# Varying a minibinder against a DUF4440 protein, one side chain at a time

The target, a DUF4440 domain-containing protein from Bacillota: MNNVMEISEKIWKSLKEIDSDTLMDLVHSNAVFVHMGVTLSRDEEINIIKSREIIYKHVAFEEKTIHEFDTTVILLNKVKLTAIVSGNEVINPFVVTEIYTKINEELKLASFSYTRINY

The starting design, an 89-residue minibinder: VKMPNDVYTEYEQYLLLRLLKLKARSKALFEDHGIKPKTAEDVVEALENSSDPIGKELAKSLFALAEALGKLAGTKEEQIEKIGNFILQ

Modelled complex:
Amino acid sequence: MNNVMEISEKIWKSLKEIDSDTLMDLVHSNAVFVHMGVTLSRDEEINIIKSREIIYKHVAFEEKTIHEFDTTVILLNKVKLTAIVSGNEVINPFVVTEIYTKINEELKLASFSYTRINY
Amino acid sequence: VKMPNDVYTEYEQYLLLRLLKLKARSKALFEDHGIKPKTAEDVVEALENSSDPIGKELAKSLFALAEALGKLAGTKEEQIEKIGNFILQ
């Protein structure tokens, strides 16, 4: 639904701005973030951005595709991400798979997985 | 397509992300055992001497991955300082 796009934008903004309170509100406590084959729990992701070990410097949004199920929404988000990882700037084109599930009438992020585009 | 300031290969990015995961696992181990190391040397010693056998594996993996990324140099003491400070950050 249109609500999922607003939630996704808040999540990306919160990752960039290190807004952990908003992330804990929008991201299910059991959610996972997969960074190019490395899986982090929600709390690991939040701690890593708070410590500035991953800095979301800039994200260019290119294309969004939504697949809706009864209680689940998959957002495929094609982006170009400029990040700083342990002090090292990296720029990667990704399709990010964002999976949302309905919990108590609210959509919560359950999975946030980066698939690098190999041209 | 290479972008300005893109100095790391995909494999090196993967190794960096693995280091971050090992840091998170090390901190979880300390929390589970009520350990709060204060210096880089204390961090490495706590991992290597942990009653949990995972601690020695974490230390070994941290040193191996940091070496693969070309981030270890100098004496053993200097290497311990780097790894321990990475965890303390």
């Amino acid at each position: 639904m249109n609500n999922v796009m607003e939630i996704s934008e808040k999540i990306w903004k919160s990752l960039k701005e290190i807004d952990s309170d908003t992330l804990m509100d929008l991201v299910h406590s059991n959610a996972v973030f997969v960074h190019m084959g490395v899986t982090l729990s929600r709390d690991e992701e939040i701690n890593i951005i708070k410590s500035r070990e991953i800095i979301y410097k800039h994200v260019a949004f290119e294309e969004k595709t939504i697949h809706e199920f009864d209680t689940t929404v998959i957002l495929l988000n094609k982006v170009k991400l400029t990040a700083i990882v342990s002090g090292n700037e990296v720029i990667n084109p990704f399709v990010v798979t964002e999976i949302y599930t309905k919990i108590n009438e609210e959509l919560k992020l359950a999975s946030f997985s980066y698939t690098r585009i190999n041209y | 397509v290479k972008m300005p300031n893109d100095v790391y290969t995909e494999y090196e990015q993967y190794l960096l992300l693995r280091l971050l995961k090992l840091k998170a696992r090390s901190k979880a181990l300390f929390e589970d055992h009520g350990i709060k190391p204060k210096t880089a040397e204390d961090v490495v010693e706590a991992l290597e001497n942990s009653s949990d056998p995972i601690g020695k594996e974490l230390a070994k993996s941290l040193f191996a991955l940091a070496e693969a990324l070309g981030k270890l140099a100098g004496t053993k003491e200097e290497q311990i300082e780097k790894i321990g400070n990475f965890i303390l950050q």

The site on the target combined strand residues, including H35, V38, L40, I54, V85, N88 and V90, with nearby loops and the helical residues E44 and I48. Its hydrophobic side chains lay among polar and charged ones.

The binder met this surface mainly through its first helix. Binder residues Y14, L16, L17 and L20 made hydrophobic contacts, while E10, K21 and K23 formed salt bridges with the target's R116, E44 and E53, respectively. Binder Q13 hydrogen-bonded to target N92, and binder Y8, in the preceding loop, to target N88.

Nothing here was measured; every structure and every effect was predicted. Each variant added a mutation to the current lead, the best design up to that point, and was compared with it.

## 1. L17F

For the binder carrying L17F, the predicted association with the target was strongly favored over that of the starting design. Leucine, in the first helix, had rested against target H35 and V38. Phenylalanine kept those contacts and also reached M36, I54 and V85.

Its broad, flat ring probably filled this largely hydrophobic patch more completely, outweighing the packing lost between binder L16 and target N88 and between binder A24 and target E44. This variant became the current lead.

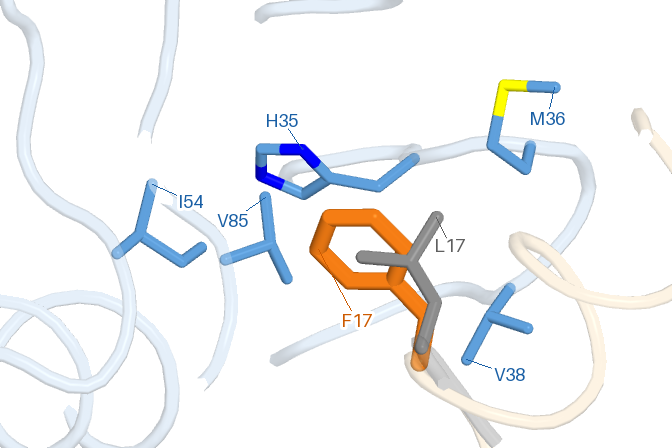
L17F is shown with the old side chain in gray, the new one in orange, and target H35, M36, V38, I54 and V85 in blue. In every panel, a dashed line is a polar contact in that particular model; the description keeps to bonds found in a majority of the models.

## 2. Q13T

Introducing Q13T into the binder lowered its predicted affinity for the target. In the lead, this first-helix glutamine lay against target M36 and V90 and hydrogen-bonded to N92. Threonine retained only the M36 contact. Although it too can form hydrogen bonds, it was probably too short to reach N92. Q13 was kept.

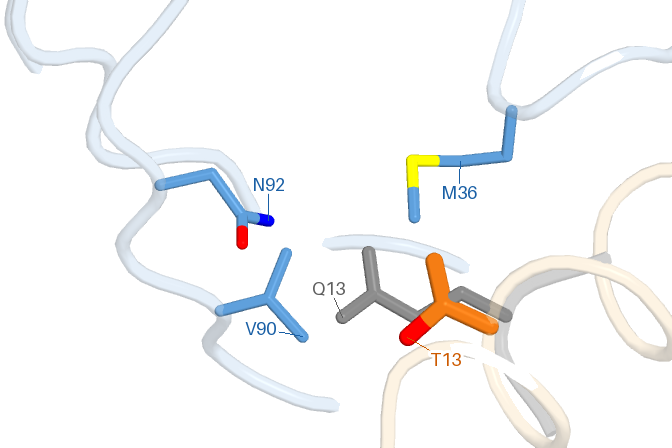
Q13T is shown with target M36, V90 and N92.

## 3. F86R

The F86R mutant was classified as affinity-neutral in the prediction. Binder F86, in the fourth helix, had only grazed target S86. Arginine hydrogen-bonded to that serine and formed a salt bridge with target E53. Polar groups give up favorable interactions with water when they pair, which may explain why the new bonds brought no net benefit. The lead was unchanged.

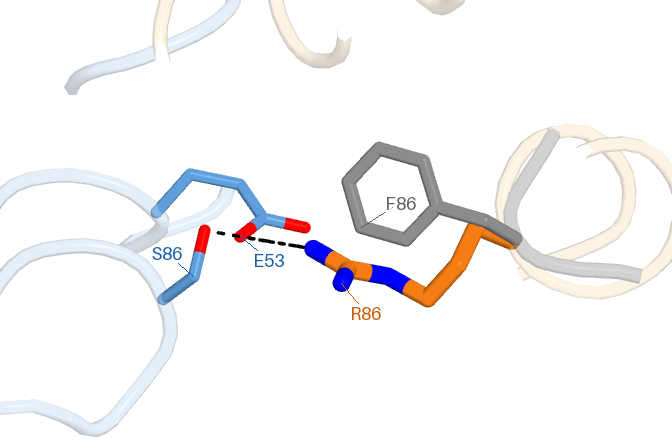
Binder mutation F86R is shown with target E53 and S86.

## 4. N5V

As for the N5V variant, it was predicted to bind the target about as well as the current lead. Asparagine, in the binder's opening loop, had touched target V90, whereas valine found no lasting partner. That contact apparently contributed little, and the mutation was not carried forward.

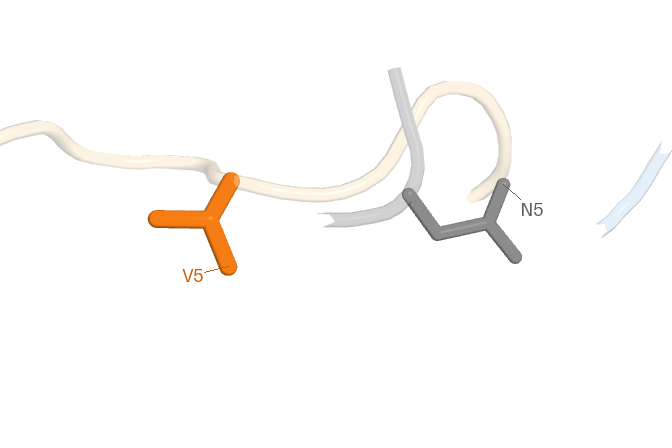
N5V is shown with the old binder laid onto the new pose and no target residue close enough to draw.

## 5. Y14E

With Y14E, the computed association was on par with that of the current lead. The first-helix tyrosine had packed against target M36 and V38, which glutamate merely brushed. The salt bridge between binder K21 and target E44 also disappeared. The contacts did not explain why these losses were tolerated. The lead retained Y14.

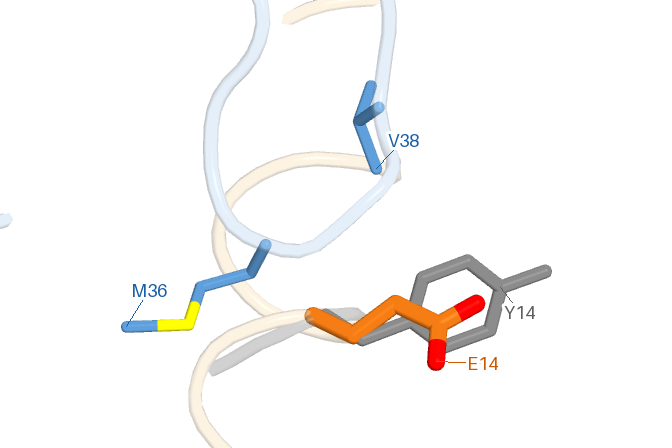
Y14E is shown beside target M36 and V38.

## 6. N5H

Introducing N5H left the predicted affinity about where it was. Like valine, histidine gave up the loop contact with target V90 and made no stable replacement. Similar results from such different side chains suggested that binding depended little on this position. N5 stayed.

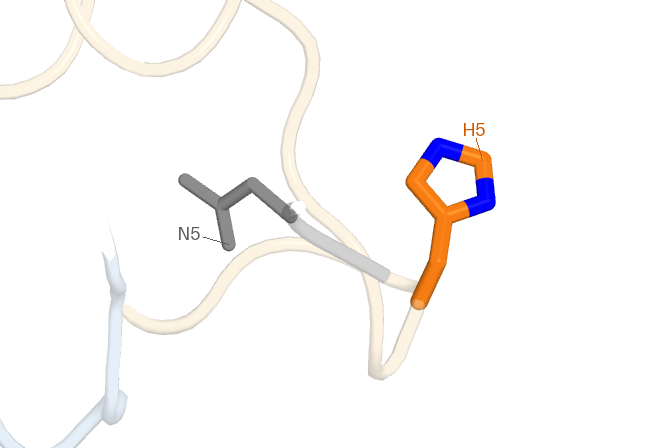
N5H is shown with the old binder superimposed on the new pose, without any target residue near enough to include.

## 7. A24V

The prediction classed A24V as affinity-enhancing. Alanine, farther along the first helix, had scarcely reached target E44. Valine settled against E44, N47 and I48 in the helical part of the site.

Its extra methyl groups plausibly closed a gap, since even polar residues offer carbon atoms to pack against. The gain came despite loss of the salt bridge from binder K21 to target E44. The current lead now carried L17F/A24V.

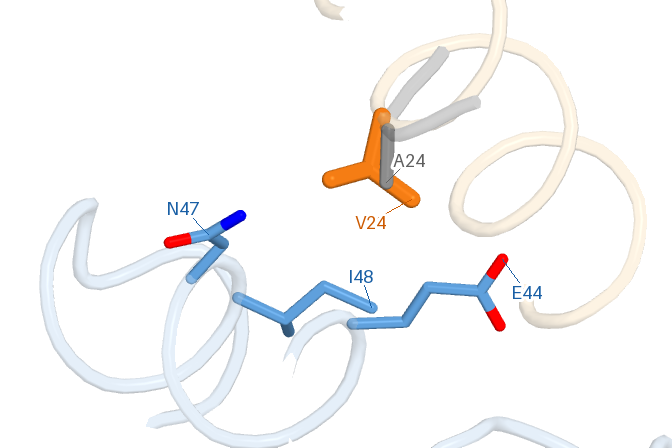
A24V is shown with target E44, N47 and I48.

## 8. F17R

The F17R variant was expected to bind the target far worse than the current lead. Arginine preserved the ring's contacts with target H35, M36, V38 and I54 and added a hydrogen bond to H35, but missed V85. Elsewhere, binder M3 gained contact with target K80, while binder E10 and F86 lost their packing against target M36 and S86, respectively.

The likely problem was the cost of burying a charge among hydrophobic residues, which a hydrogen bond seldom repays. F17 remained.

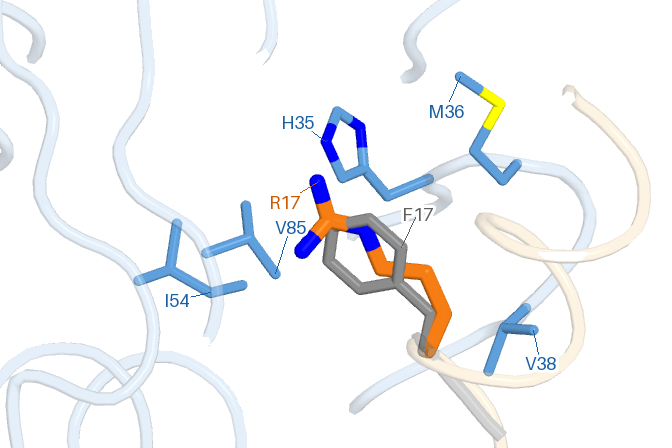
F17R is shown among target H35, M36, V38, I54 and V85.

## 9. Y8K

For the binder carrying Y8K, the modelled association roughly matched that of the current lead. The loop tyrosine had lain against target N88 and V90 and hydrogen-bonded to N88. Lysine lost the bond but preserved the packing, presumably through its long carbon chain. Neither the ring nor its hydrogen bond seemed essential, and the lead stayed as it was.

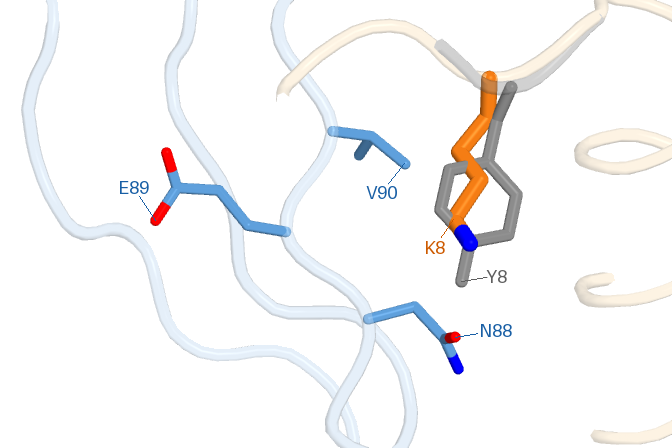
Y8K is shown with target N88, E89 and V90.

## 10. F17Q

Introducing F17Q sharply lowered the predicted affinity. Phenylalanine had contacted target H35, M36, V38, I54 and V85, but the glutamine variant could not be placed reliably on the target, so its contacts were unknown. A flexible polar amide may have been a poor substitute for a hydrophobic ring, though no dependable structure supported that reading. The mutation was dropped.

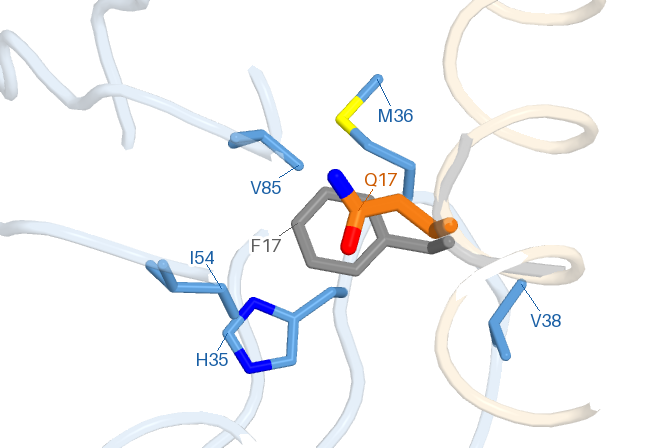
The F17Q variant is laid onto the earlier design's pose, with target H35, M36, V38, I54 and V85.

## 11. F17T

F17T was classified as affinity-reducing in the prediction. Threonine still touched target H35 and V38 but no longer M36, I54 or V85, and binder F86 lost contact with target S86. The small side chain apparently could not span the patch. The penalty was milder than with arginine or glutamine, perhaps because threonine carried less polarity into it. The lead kept F17.

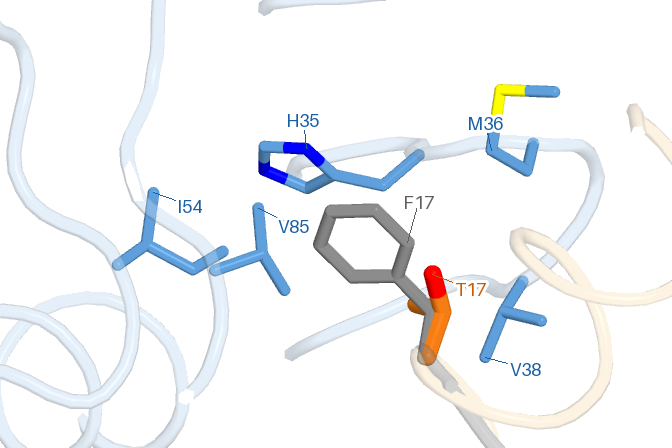
F17T is shown with target H35, M36, V38, I54 and V85.

## 12. F17Y

For the F17Y variant, the prediction was simple: it bound about as well as the current lead. Tyrosine reproduced all of phenylalanine's packing and added a hydrogen bond to target H35, which may just have offset the cost of taking its hydroxyl out of water.

Together, the variants at binder position 17 pointed to a preference for an aromatic ring broad enough to cover the patch. Phenylalanine stayed in the lead.

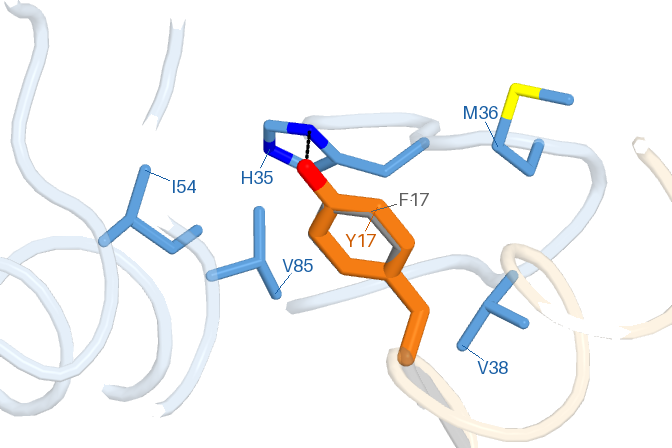
F17Y is shown among target H35, M36, V38, I54 and V85.

## 13. D42E

With D42E, the predicted association was level with that of the current lead. Neither aspartate nor glutamate at this second-helix position made sustained contact with the target. Lengthening the side chain while preserving its charge therefore had no evident way to help, and D42 was retained.

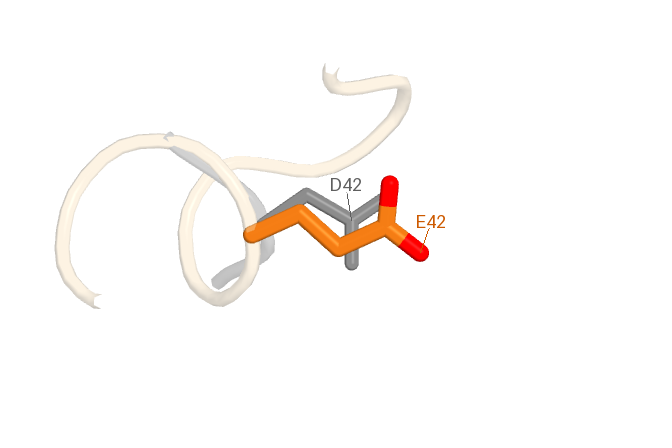
D42E is shown with no target residue close enough to draw.

## 14. Y8P

Introducing Y8P into the binder raised its predicted affinity. Proline kept tyrosine's packing against target N88 and V90 but lost its hydrogen bond to N88. Elsewhere, binder V1 gained a backbone hydrogen bond to target N88, and binder M3 and L16 came to rest against the same residue. Binder F86 lost contact with target S86.

Proline restricts the backbone, so it may have shaped the opening loop to lie along the target. That would explain its advantage over lysine, which made the same local contacts without a gain. The current lead became L17F/A24V/Y8P.

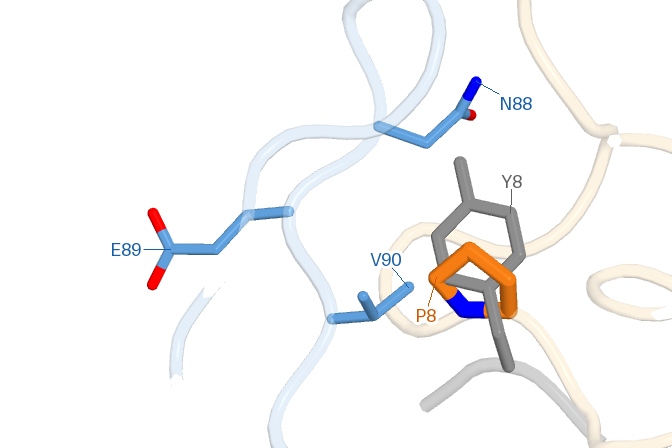
Y8P is shown beside target N88, E89 and V90.

## 15. Y14W

The Y14W mutant was computed to be affinity-neutral. In this lead, the first-helix tyrosine packed against target V38, whereas tryptophan only skimmed M36 and V38. Since neither glutamate nor a larger ring had made much difference, the position seemed to be peripheral to the interface. Y14 was kept.

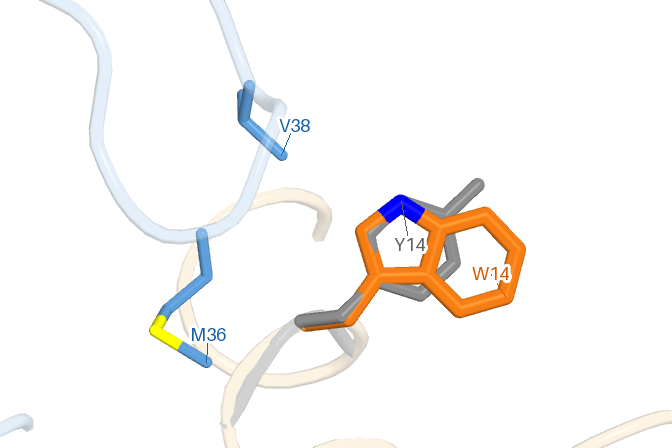
Y14W is shown with target M36 and V38.

## 16. R25H

As for R25H, this variant was predicted to bind worse than the current lead. The first-helix arginine had lain against target E44. Histidine hydrogen-bonded to E44 instead, and binder K21 regained its salt bridge to that residue. Losing arginine's packing or its positive charge near the glutamate may have mattered, but the contacts alone did not settle the cause. R25 remained.

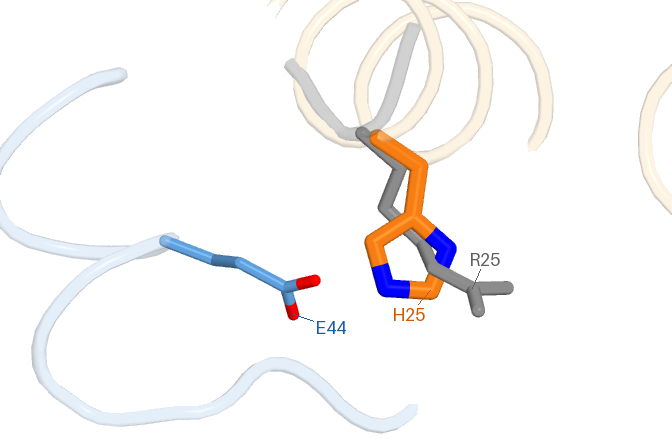
R25H is shown beside target E44.

## 17. K21Y

For the binder carrying K21Y, the predicted association was disfavored relative to the current lead. Lysine, in the first helix, had packed against target V38 and L40 and hydrogen-bonded to the backbone of T39. Tyrosine kept the packing but lost the bond. Its rigid ring probably could not position a donor where the flexible lysine could, and K21 was retained.

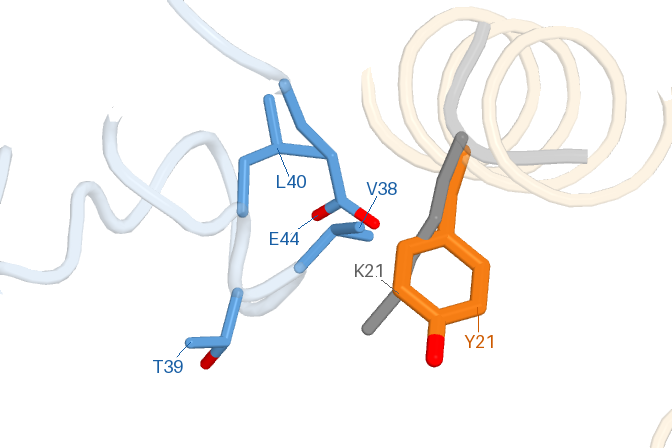
K21Y is shown with target V38, T39, L40 and E44.

## The best design

The overall best design carried Y8P/L17F/A24V. It was predicted to bind far better than the starting design, and its interface was modelled with confidence.

Its sequence: VKMPNDVPTEYEQYLLFRLLKLKVRSKALFEDHGIKPKTAEDVVEALENSSDPIGKELAKSLFALAEALGKLAGTKEEQIEKIGNFILQ

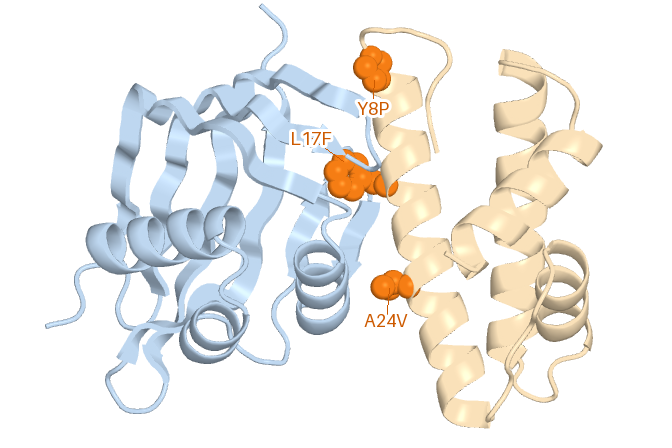
The whole final complex is shown with the target in pale blue, the binder in pale orange, and the side chains changed by Y8P/L17F/A24V as orange spheres.

## What this target wants from a binder

The predictions favored an interface carried by the binder's first helix and the loop before it. The strongest preference was for phenylalanine or tyrosine at binder position 17, covering target H35, M36, V38, I54 and V85. Valine was preferred to alanine at binder position 24, against target E44 and N47, and proline was favored at position 8, beside target N88 and V90.

Around these residues, the predictions favored long polar side chains on the binder: Q13 reaching target N92, K21 reaching the backbone of target T39, and R25 lying against target E44. Binder E10, L16, L20 and K23 also made contacts but were never varied, while positions 5, 14, 42 and 86 tolerated the substitutions tried.

The changes to avoid, by these predictions, were charged, small or nonaromatic polar residues at binder position 17 and replacements that sacrificed the reach or flexibility of Q13, K21 or R25. An added hydrogen bond or salt bridge was not enough to make a variant better; the predicted gains all came with more extensive packing against the target.